# Fitting an antibody to a deazaflavin-dependent nitroreductase

How does a binder grip a surface that is greasy in one place, charged in another and little more than bare backbone in between? This site on an actinomycete deazaflavin-dependent nitroreductase posed that problem. It combined the aromatic rings of phenylalanine and tyrosine with stretches rich in alanine and glycine, bordered by lysine and aspartate side chains.

The target sequence: MAYLRIDGKLIVIGSFAGADVNPAWVHNLRANPAAHVEIGTESFDVIARELPPAERDAAFPKITAAAPGFGDYQAKTTRVIPLFELQPTN

The starting antibody Fv: VH: EVQLQQSGPELVKPGASVKISCKASGYTFTYSEMNWVKQSHGKSLEWIGDILTQNGKTSYNQKFKARATLTVDKSSSTAYMELRSLTSEDSAVYYCVKTDSGDDDVEIFEVWGTGTTVTVSS VL: DIVMTQSPASLAVSLGQRATISCRASKSLFALGYNFLHWYQQKPGQPPKLLIYLASKLASGVPVRFSGSGSGTDFTLNIHPVEEEDVATYYCQHTWRLPYTFGSGTKLEIK

Backbone model:
Amino acid sequence: MAYLRIDGKLIVIGSFAGADVNPAWVHNLRANPAAHVEIGTESFDVIARELPPAERDAAFPKITAAAPGFGDYQAKTTRVIPLFELQPTN
Amino acid sequence: EVQLQQSGPELVKPGASVKISCKASGYTFTYSEMNWVKQSHGKSLEWIGDILTQNGKTSYNQKFKARATLTVDKSSSTAYMELRSLTSEDSAVYYCVKTDSGDDDVEIFEVWGTGTTVTVSS
Amino acid sequence: DIVMTQSPASLAVSLGQRATISCRASKSLFALGYNFLHWYQQKPGQPPKLLIYLASKLASGVPVRFSGSGSGTDFTLNIHPVEEEDVATYYCQHTWRLPYTFGSGTKLEIK
Repeated sequence: MAYLRIDGKLIVIGSFAGADVNPAWVHNLRANPAAHVEIGTESFDVIARELPPAERDAAFPKITAAAPGFGDYQAKTTRVIPLFELQPTN
Repeated sequence: EVQLQQSGPELVKPGASVKISCKASGYTFTYSEMNWVKQSHGKSLEWIGDILTQNGKTSYNQKFKARATLTVDKSSSTAYMELRSLTSEDSAVYYCVKTDSGDDDVEIFEVWGTGTTVTVSS
Repeated sequence: DIVMTQSPASLAVSLGQRATISCRASKSLFALGYNFLHWYQQKPGQPPKLLIYLASKLASGVPVRFSGSGSGTDFTLNIHPVEEEDVATYYCQHTWRLPYTFGSGTKLEIK
């Protein structure tokens, strides 16, 4: 899954290219935020927190600055592409 | 098995229009994007545009935007590309291409259609 | 627009040897943990077929003798060992941003 660190927080993007449906893992994280993830060469257990609207809207421009194609995806779809913070569990 | 069956070859005169069909089977048509690609002279590949099959929203390569129209018919799982004001430079093979939209975050050209040869001659 | 430069334009390789195909992008394609670069095979008279996506991921049903590597602006497709059925033209493509663009292709022949 696509990711970026923003202010020390690990953020993952719930895009499905430009589709109007969420990917299955978004539905899974909303139902049960405990997950095991692989990011880069690392894997770890997390608790996922979906970003509230104001926080999501503040974060998304940082994603499109890094990867403009995600702006294209958001422009195609009628859904707001959700963002999640992954919080490692110890 | 995912299949994209395109309409047959077209021989048309300059200034005419052509409308190519792409019938999809083997997957949920509305869960994907459909892309269109032009292949000139059996080599150069050019992206024409895409359409989100659920809502009909389109994006176009600026090169084609004035002359191309992408549409879908959800009831028949068929995508269409119309190209207007044809010139000899439009003689090419045209492909529809299904985007994978599984758990991937990004657009991937997963399955290509059978291709439609368009020949523009005077 | 992002320019995709492939080299060589053609190559001839003996059966069982390694073919190496290069693709260079005019802009870095790496962000958010991905390289937005894909490889396609087109056999004579057929539509293109996806081989490698996101620089290094093998598409379903593609033999492991195909591999992709590289990051940022420089990418490589390797075929080892080369088999008779690999006679084709190979294309790289980016999906970094619209418009998506393709390399000019590399034709592989058996010598």

All structures and effects on binding described here came from computation, not experiment. Heavy-chain residues carry the prefix H:, light-chain residues carry L:, and target residues have none. Numbering runs sequentially along each chain rather than by an antibody scheme. Each variant was made from, and compared with, the best design so far, called the parent sequence.

## H:K57I and L:L32V

The first variant combined H:K57I with L:L32V. In CDR-H2, H:Lys57 hydrogen-bonded to the backbone of Ala75 and lay against Lys76. In CDR-L1, L:Leu32 nestled among Ala2, Tyr3, Leu4, Ala67 and Phe70, with a backbone hydrogen bond to Tyr3.

The pair likely left complex formation about unaffected, and the parent sequence stayed. Valine kept the leucine's contacts, while isoleucine touched Lys76 but could not bond to Ala75. H:Leu52 also lost Ala19, and H:Val106 lost Phe70. Opposing effects may have cancelled.

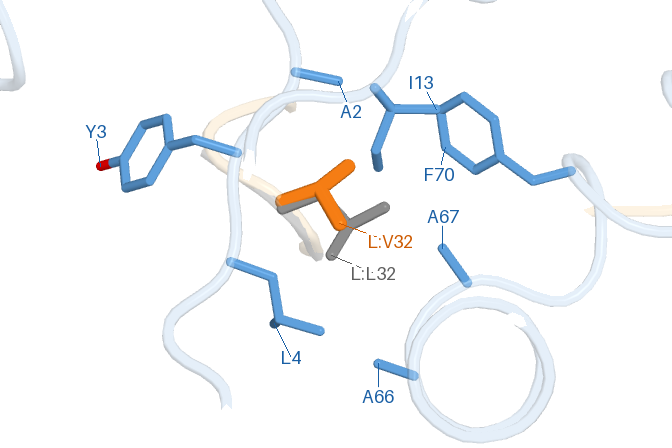
L:L32V beside Tyr3, Leu4, Ala67 and Phe70, with the old side chain in gray, the new one in orange and target residues in blue. Only one of the repeated predictions is pictured each time, with dashes for its possible hydrogen bonds; a bond that most other predictions lack is treated as absent in the text.

## H:D103E

H:D103E lengthened an acidic side chain in CDR-H3 that only grazed Trp25. With it in place, predicted binding was about the same as for the parent sequence, which was retained. The glutamate found no lasting partner, suggesting that this side chain contributed little at either length.

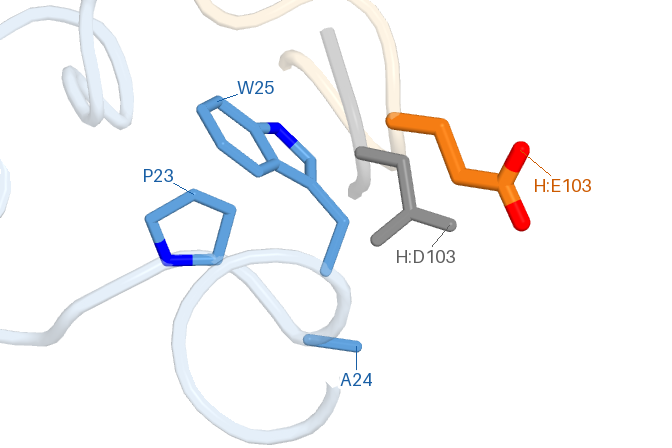
H:D103E near Pro23, Ala24 and Trp25.

## L:L32Y

L:L32Y put an aromatic ring where leucine sat between the target's N-terminal residues, Ala67 and Phe70. Contact with the target was expected to weaken sharply, and the mutation was dropped. No reliable bound arrangement emerged. A pocket that accepted leucine and valine was plausibly too cramped for a rigid, hydroxyl-bearing ring.

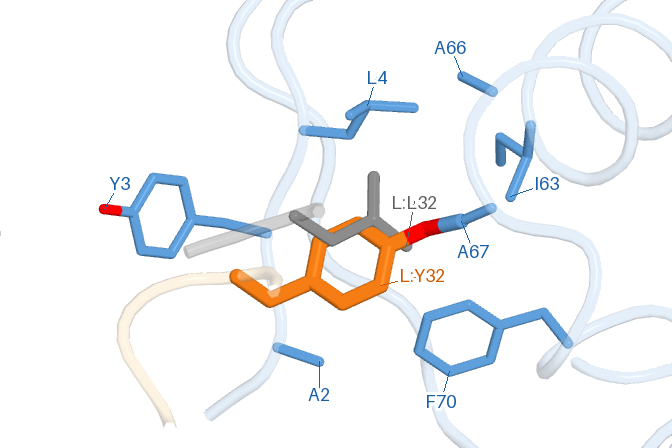
L:L32Y with Tyr3, Leu4, Ile63, Ala67 and Phe70.

## H:S101P and L:G33N

This variant paired H:S101P, at a CDR-H3 serine resting on Phe16, with L:G33N, at a CDR-L1 glycine that brushed Tyr3. The computed effect was favorable for binding, and the variant became the parent sequence.

Proline covered both Phe16 and Ala17, asparagine packed against Tyr3 and hydrogen-bonded to it, and H:Asp105 picked up Pro23. Proline may have steadied its loop while asparagine supplied a polar side chain where there had been none, but their contributions could not be separated.

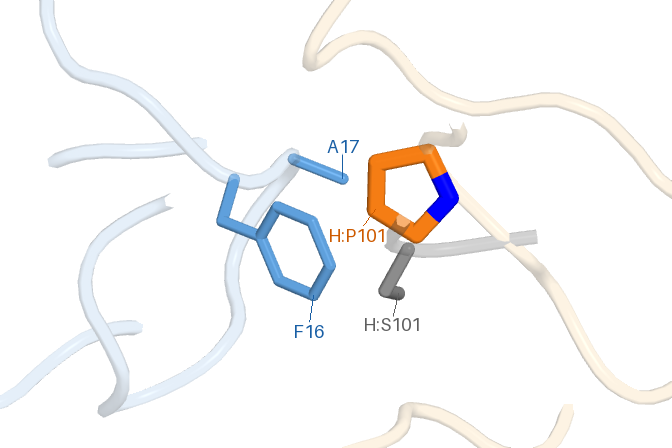
H:S101P next to Phe16 and Ala17.

## L:L32V

L:L32V was next made alone. In the current parent sequence, leucine still touched Ala2, Tyr3, Leu4, Ala67 and Phe70, but lacked its earlier backbone hydrogen bond to Tyr3. Put simply, the mutation was predicted to make the binder stick more tightly, and it was carried forward.

Valine gave up Ala67 but restored the bond to Tyr3, and H:Leu52 gained contact with Lys76. The shorter side chain probably let the backbones approach each other. That would also fit the first variant, where the bond was already present and there was nothing to restore, although H:K57I clouded that comparison.

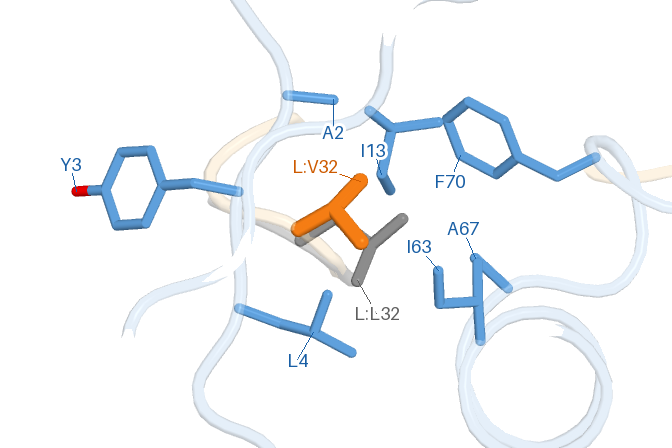
L:L32V among Ala2, Tyr3, Leu4, Ile13 and Phe70.

## L:Y34D and L:Y100F

L:Y34D replaced a CDR-L1 tyrosine that lay over Met1 and Ala2 and hydrogen-bonded to the Met1 backbone. L:Y100F removed the hydroxyl from a CDR-L3 tyrosine at the fringe of Tyr73. Together they shifted predicted binding very unfavorably, and both were discarded.

The complex could not be modelled with confidence. Swapping a well-packed ring for a short, charged side chain was the more obvious suspect, but neither mutation was tested alone.

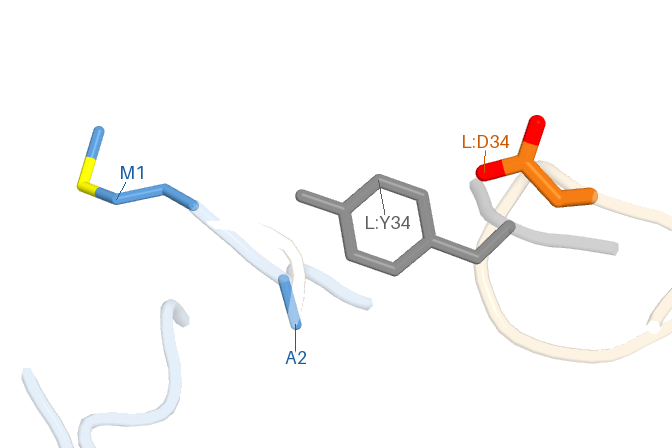
L:Y34D beside Met1 and Ala2.

## L:R97S

L:R97S shortened a CDR-L3 arginine that leaned on Pro68. It likely disfavored complex formation and was not kept. Serine only skimmed Pro68 and Asp72. Arginine has a long hydrocarbon stem beneath its charge, and that stem may have covered the proline ring in a way serine could not.

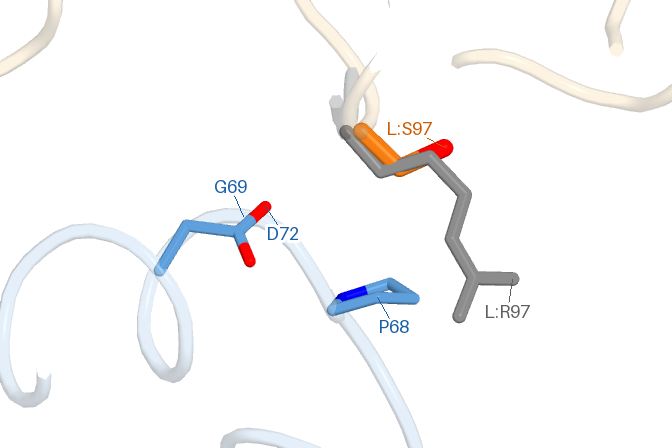
L:R97S with Pro68, Gly69 and Asp72.

## L:W96F

L:W96F shrank the neighboring tryptophan, which spanned Ala67 and Pro68 and made a backbone hydrogen bond to Gly69. With phenylalanine in place, modelled binding was weaker than for the parent sequence, which stood. Pro68 and Gly69 remained engaged, but Ala67 was lost, and H:Val106 slipped off Phe70. The smaller ring apparently could not cover the whole patch.

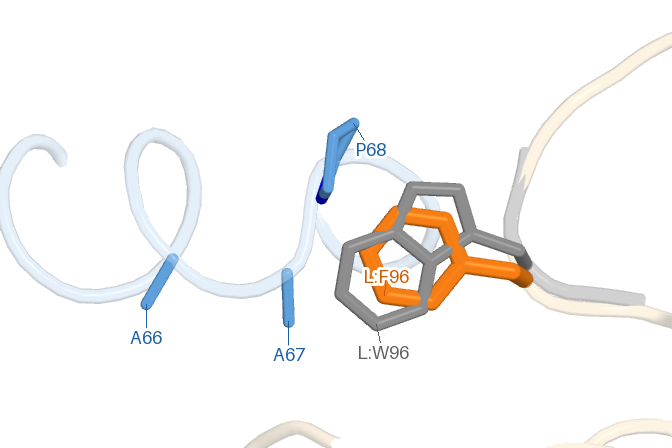
L:W96F against Ala66, Ala67 and Pro68.

## H:E33I

H:E33I replaced a CDR-H1 glutamate that touched Gly18 and Lys76, hydrogen-bonding to the backbone of the former and forming a salt bridge with the latter. Contact with the target was expected to strengthen, and this variant became the parent sequence.

Isoleucine simply packed against Lys76. Elsewhere, H:Leu52 and H:Gln54 reached Asp20, and H:Asp103 gained a backbone hydrogen bond to Met1. Burying a carboxylate means stripping away its water, a cost that a salt bridge does not always repay. With H:Asp50 also available to pair with the charge of Lys76, a nonpolar neighbor for the lysine's stem may have been more useful.

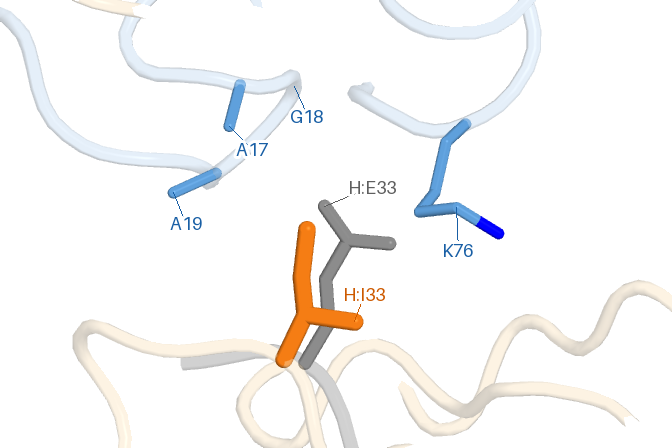
H:E33I with Ala17, Gly18, Ala19 and Lys76.

## L:W96F in the H:Ile33 background

L:W96F was applied to the updated parent sequence, where tryptophan still engaged Ala67, Pro68 and Gly69. The computed effect was unfavorable for binding, so tryptophan stayed. Phenylalanine again lost Ala67, while H:Asp105 gained packing on Phe16. Seeing the same loss in both backgrounds supported the idea that the larger ring's reach mattered.

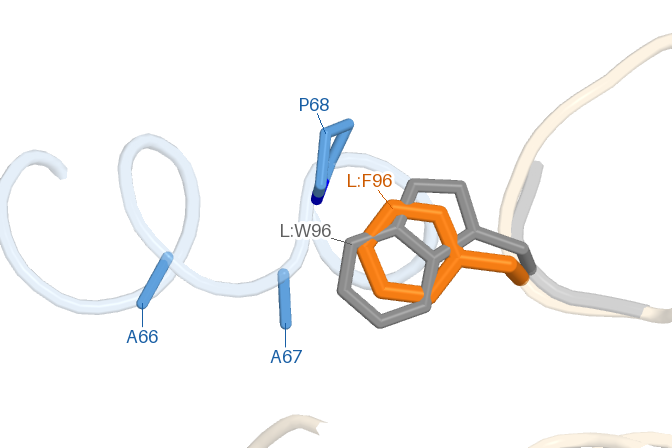
L:W96F near Ala66, Ala67 and Pro68.

## H:P101Y

H:P101Y exchanged the proline lying on Phe16 and Ala17 for tyrosine. The binder was predicted to stick far less tightly, and the mutation was rejected.

Tyrosine kept those contacts and extended to Ala19. However, H:Leu52 lost Ala19, and the backbone hydrogen bonds from H:Asp103 to Met1 and from H:Asp105 to Phe16 disappeared. Unlike compact serine or proline, the bulky ring seemed to win its own packing by displacing its neighbors.

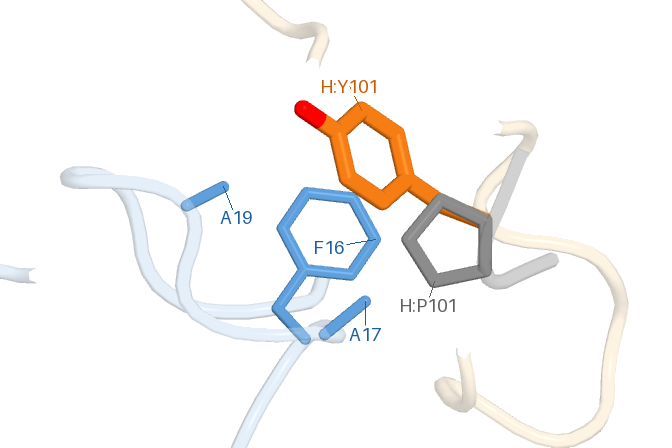
H:P101Y beside Phe16, Ala17 and Ala19.

## H:D50E and L:L98H

H:D50E lengthened the CDR-H2 aspartate that formed a salt bridge with Lys76. L:L98H replaced a CDR-L3 leucine that packed on Asp72 and hydrogen-bonded to it through the backbone. The pair shifted predicted binding unfavorably and was set aside. Both new residues kept the old interactions, and H:Glu107 even gained a salt bridge to Lys76, so the contacts did not explain the decline.

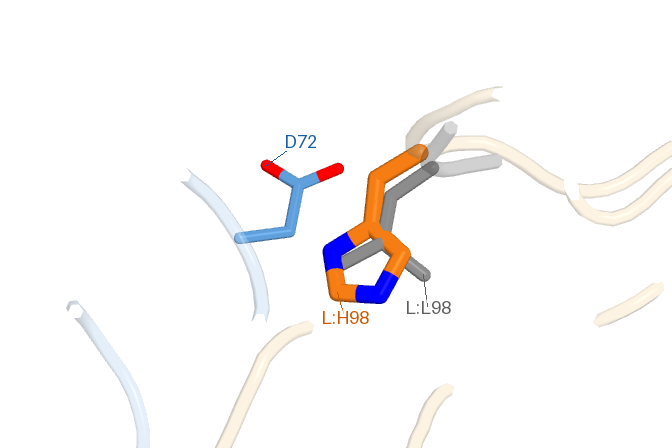
L:L98H next to Asp72.

## L:W96F and L:R97S

Here L:W96F and L:R97S were combined, altering the tryptophan on Ala67, Pro68 and Gly69 along with the arginine on Pro68. They likely disfavored complex formation by a wide margin, and the parent sequence was unchanged.

Phenylalanine lost Ala67, serine only grazed Pro68 and Gly69, and L:Leu98 lost its hydrogen bond to Asp72, although H:Asp105 gained packing on Phe16. Each mutation had been unfavorable alone, and together they appeared to loosen CDR-L3 more broadly.

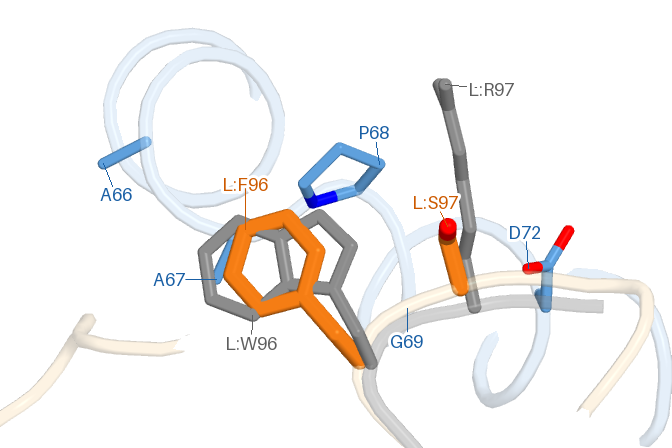
L:W96F and L:R97S with Ala66, Ala67, Pro68, Gly69 and Asp72.

## H:Q54S and H:D104S

H:Q54S shortened a CDR-H2 glutamine resting against Asp20, while H:D104S neutralized a CDR-H3 aspartate at the edge of Met1 and Ala2. With both in place, predicted binding was stronger, and the variant became the parent sequence.

H:Ser54 kept the packing and added a hydrogen bond to Asp20, whose carboxylate is a natural partner for a hydroxyl. H:Ser104 remained peripheral. The new bond offered a plausible explanation, but removing a charge from the acidic CDR-H3 could also have helped.

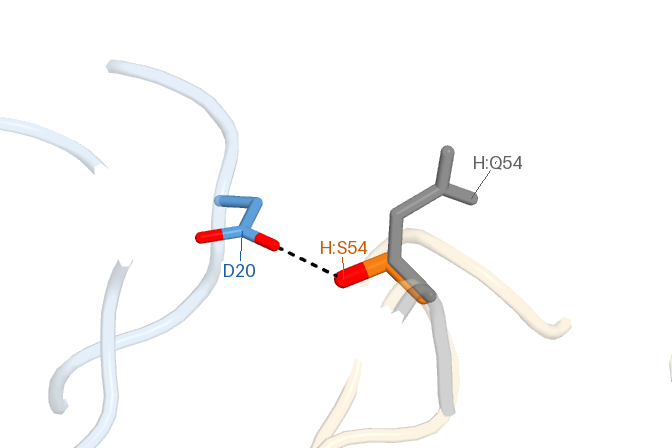
H:Q54S beside Asp20.

## H:V106I

H:V106I added a carbon to the CDR-H3 valine that touched Phe70 and Tyr73. Contact with the target was expected to persist about unchanged, so valine was retained. Isoleucine held Phe70 but lost Tyr73. H:Asp105 traded its backbone hydrogen bond to Phe16 for packing there and lost its packing on Trp25. The extra bulk seemed to rearrange contacts without a net benefit.

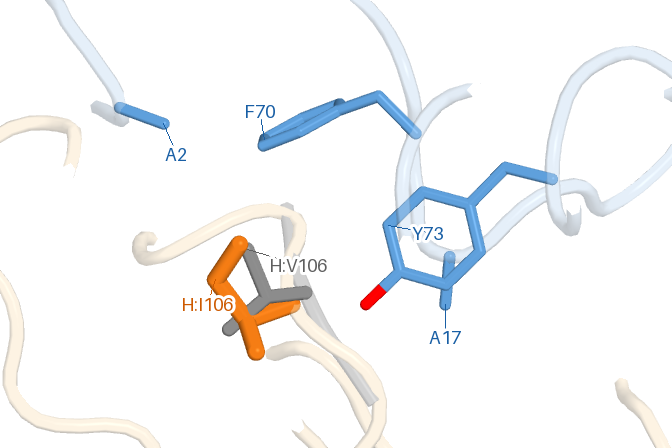
H:V106I with Ala2, Ala17, Phe70 and Tyr73.

## The final design

The best design carried H:E33I, H:Q54S, H:S101P, H:D104S, L:L32V and L:G33N. It was predicted to bind far better than the starting antibody, and its interface was modelled with confidence.

Its sequence: VH: EVQLQQSGPELVKPGASVKISCKASGYTFTYSIMNWVKQSHGKSLEWIGDILTSNGKTSYNQKFKARATLTVDKSSSTAYMELRSLTSEDSAVYYCVKTDPGDSDVEIFEVWGTGTTVTVSS VL: DIVMTQSPASLAVSLGQRATISCRASKSLFAVNYNFLHWYQQKPGQPPKLLIYLASKLASGVPVRFSGSGSGTDFTLNIHPVEEEDVATYYCQHTWRLPYTFGSGTKLEIK

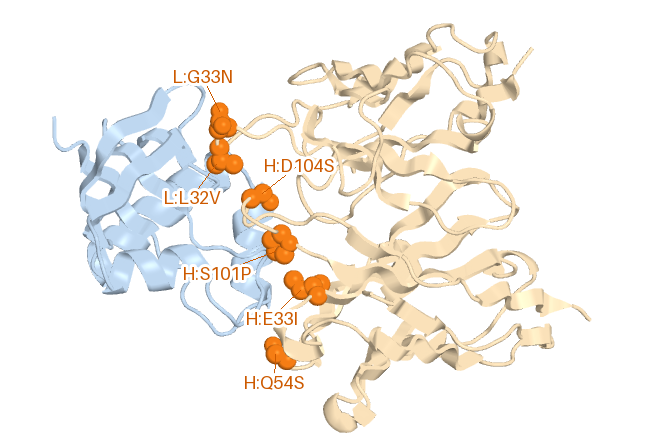
The whole final complex, with the target in pale blue, the binder in pale orange and side chains that differ from the start as orange spheres.

## What this target wants from a binder

Along the target's N-terminal residues, the predictions favored a compact aliphatic side chain at L:32, leaving room for a backbone hydrogen bond to Tyr3. The best design flanked it with L:Asn33 bonding to Tyr3 and L:Tyr34 covering Met1 and Ala2. Around Pro68, they favored broad coverage from L:Trp96 and L:Arg97, with L:Leu98 holding Asp72.

On the heavy-chain side, they favored nonpolar H:Ile33 against Lys76, with H:Asp50 supplying the salt bridge. H:Ser54 and H:Asn55 gave Asp20 polar partners. Compact H:Pro101 sat on Phe16 and Ala17, H:Asp105 bonded to the backbone of that loop, and H:Val106 and H:Glu107 engaged the aromatic patch of Phe70 and Tyr73.

The predictions argued against tyrosine at L:32 or H:101, against smaller side chains at L:96 or L:97, and against the pairs L:Y34D with L:Y100F and H:D50E with L:L98H. Overall, they favored side chains that fitted their own spot while leaving nearby backbone hydrogen bonds intact.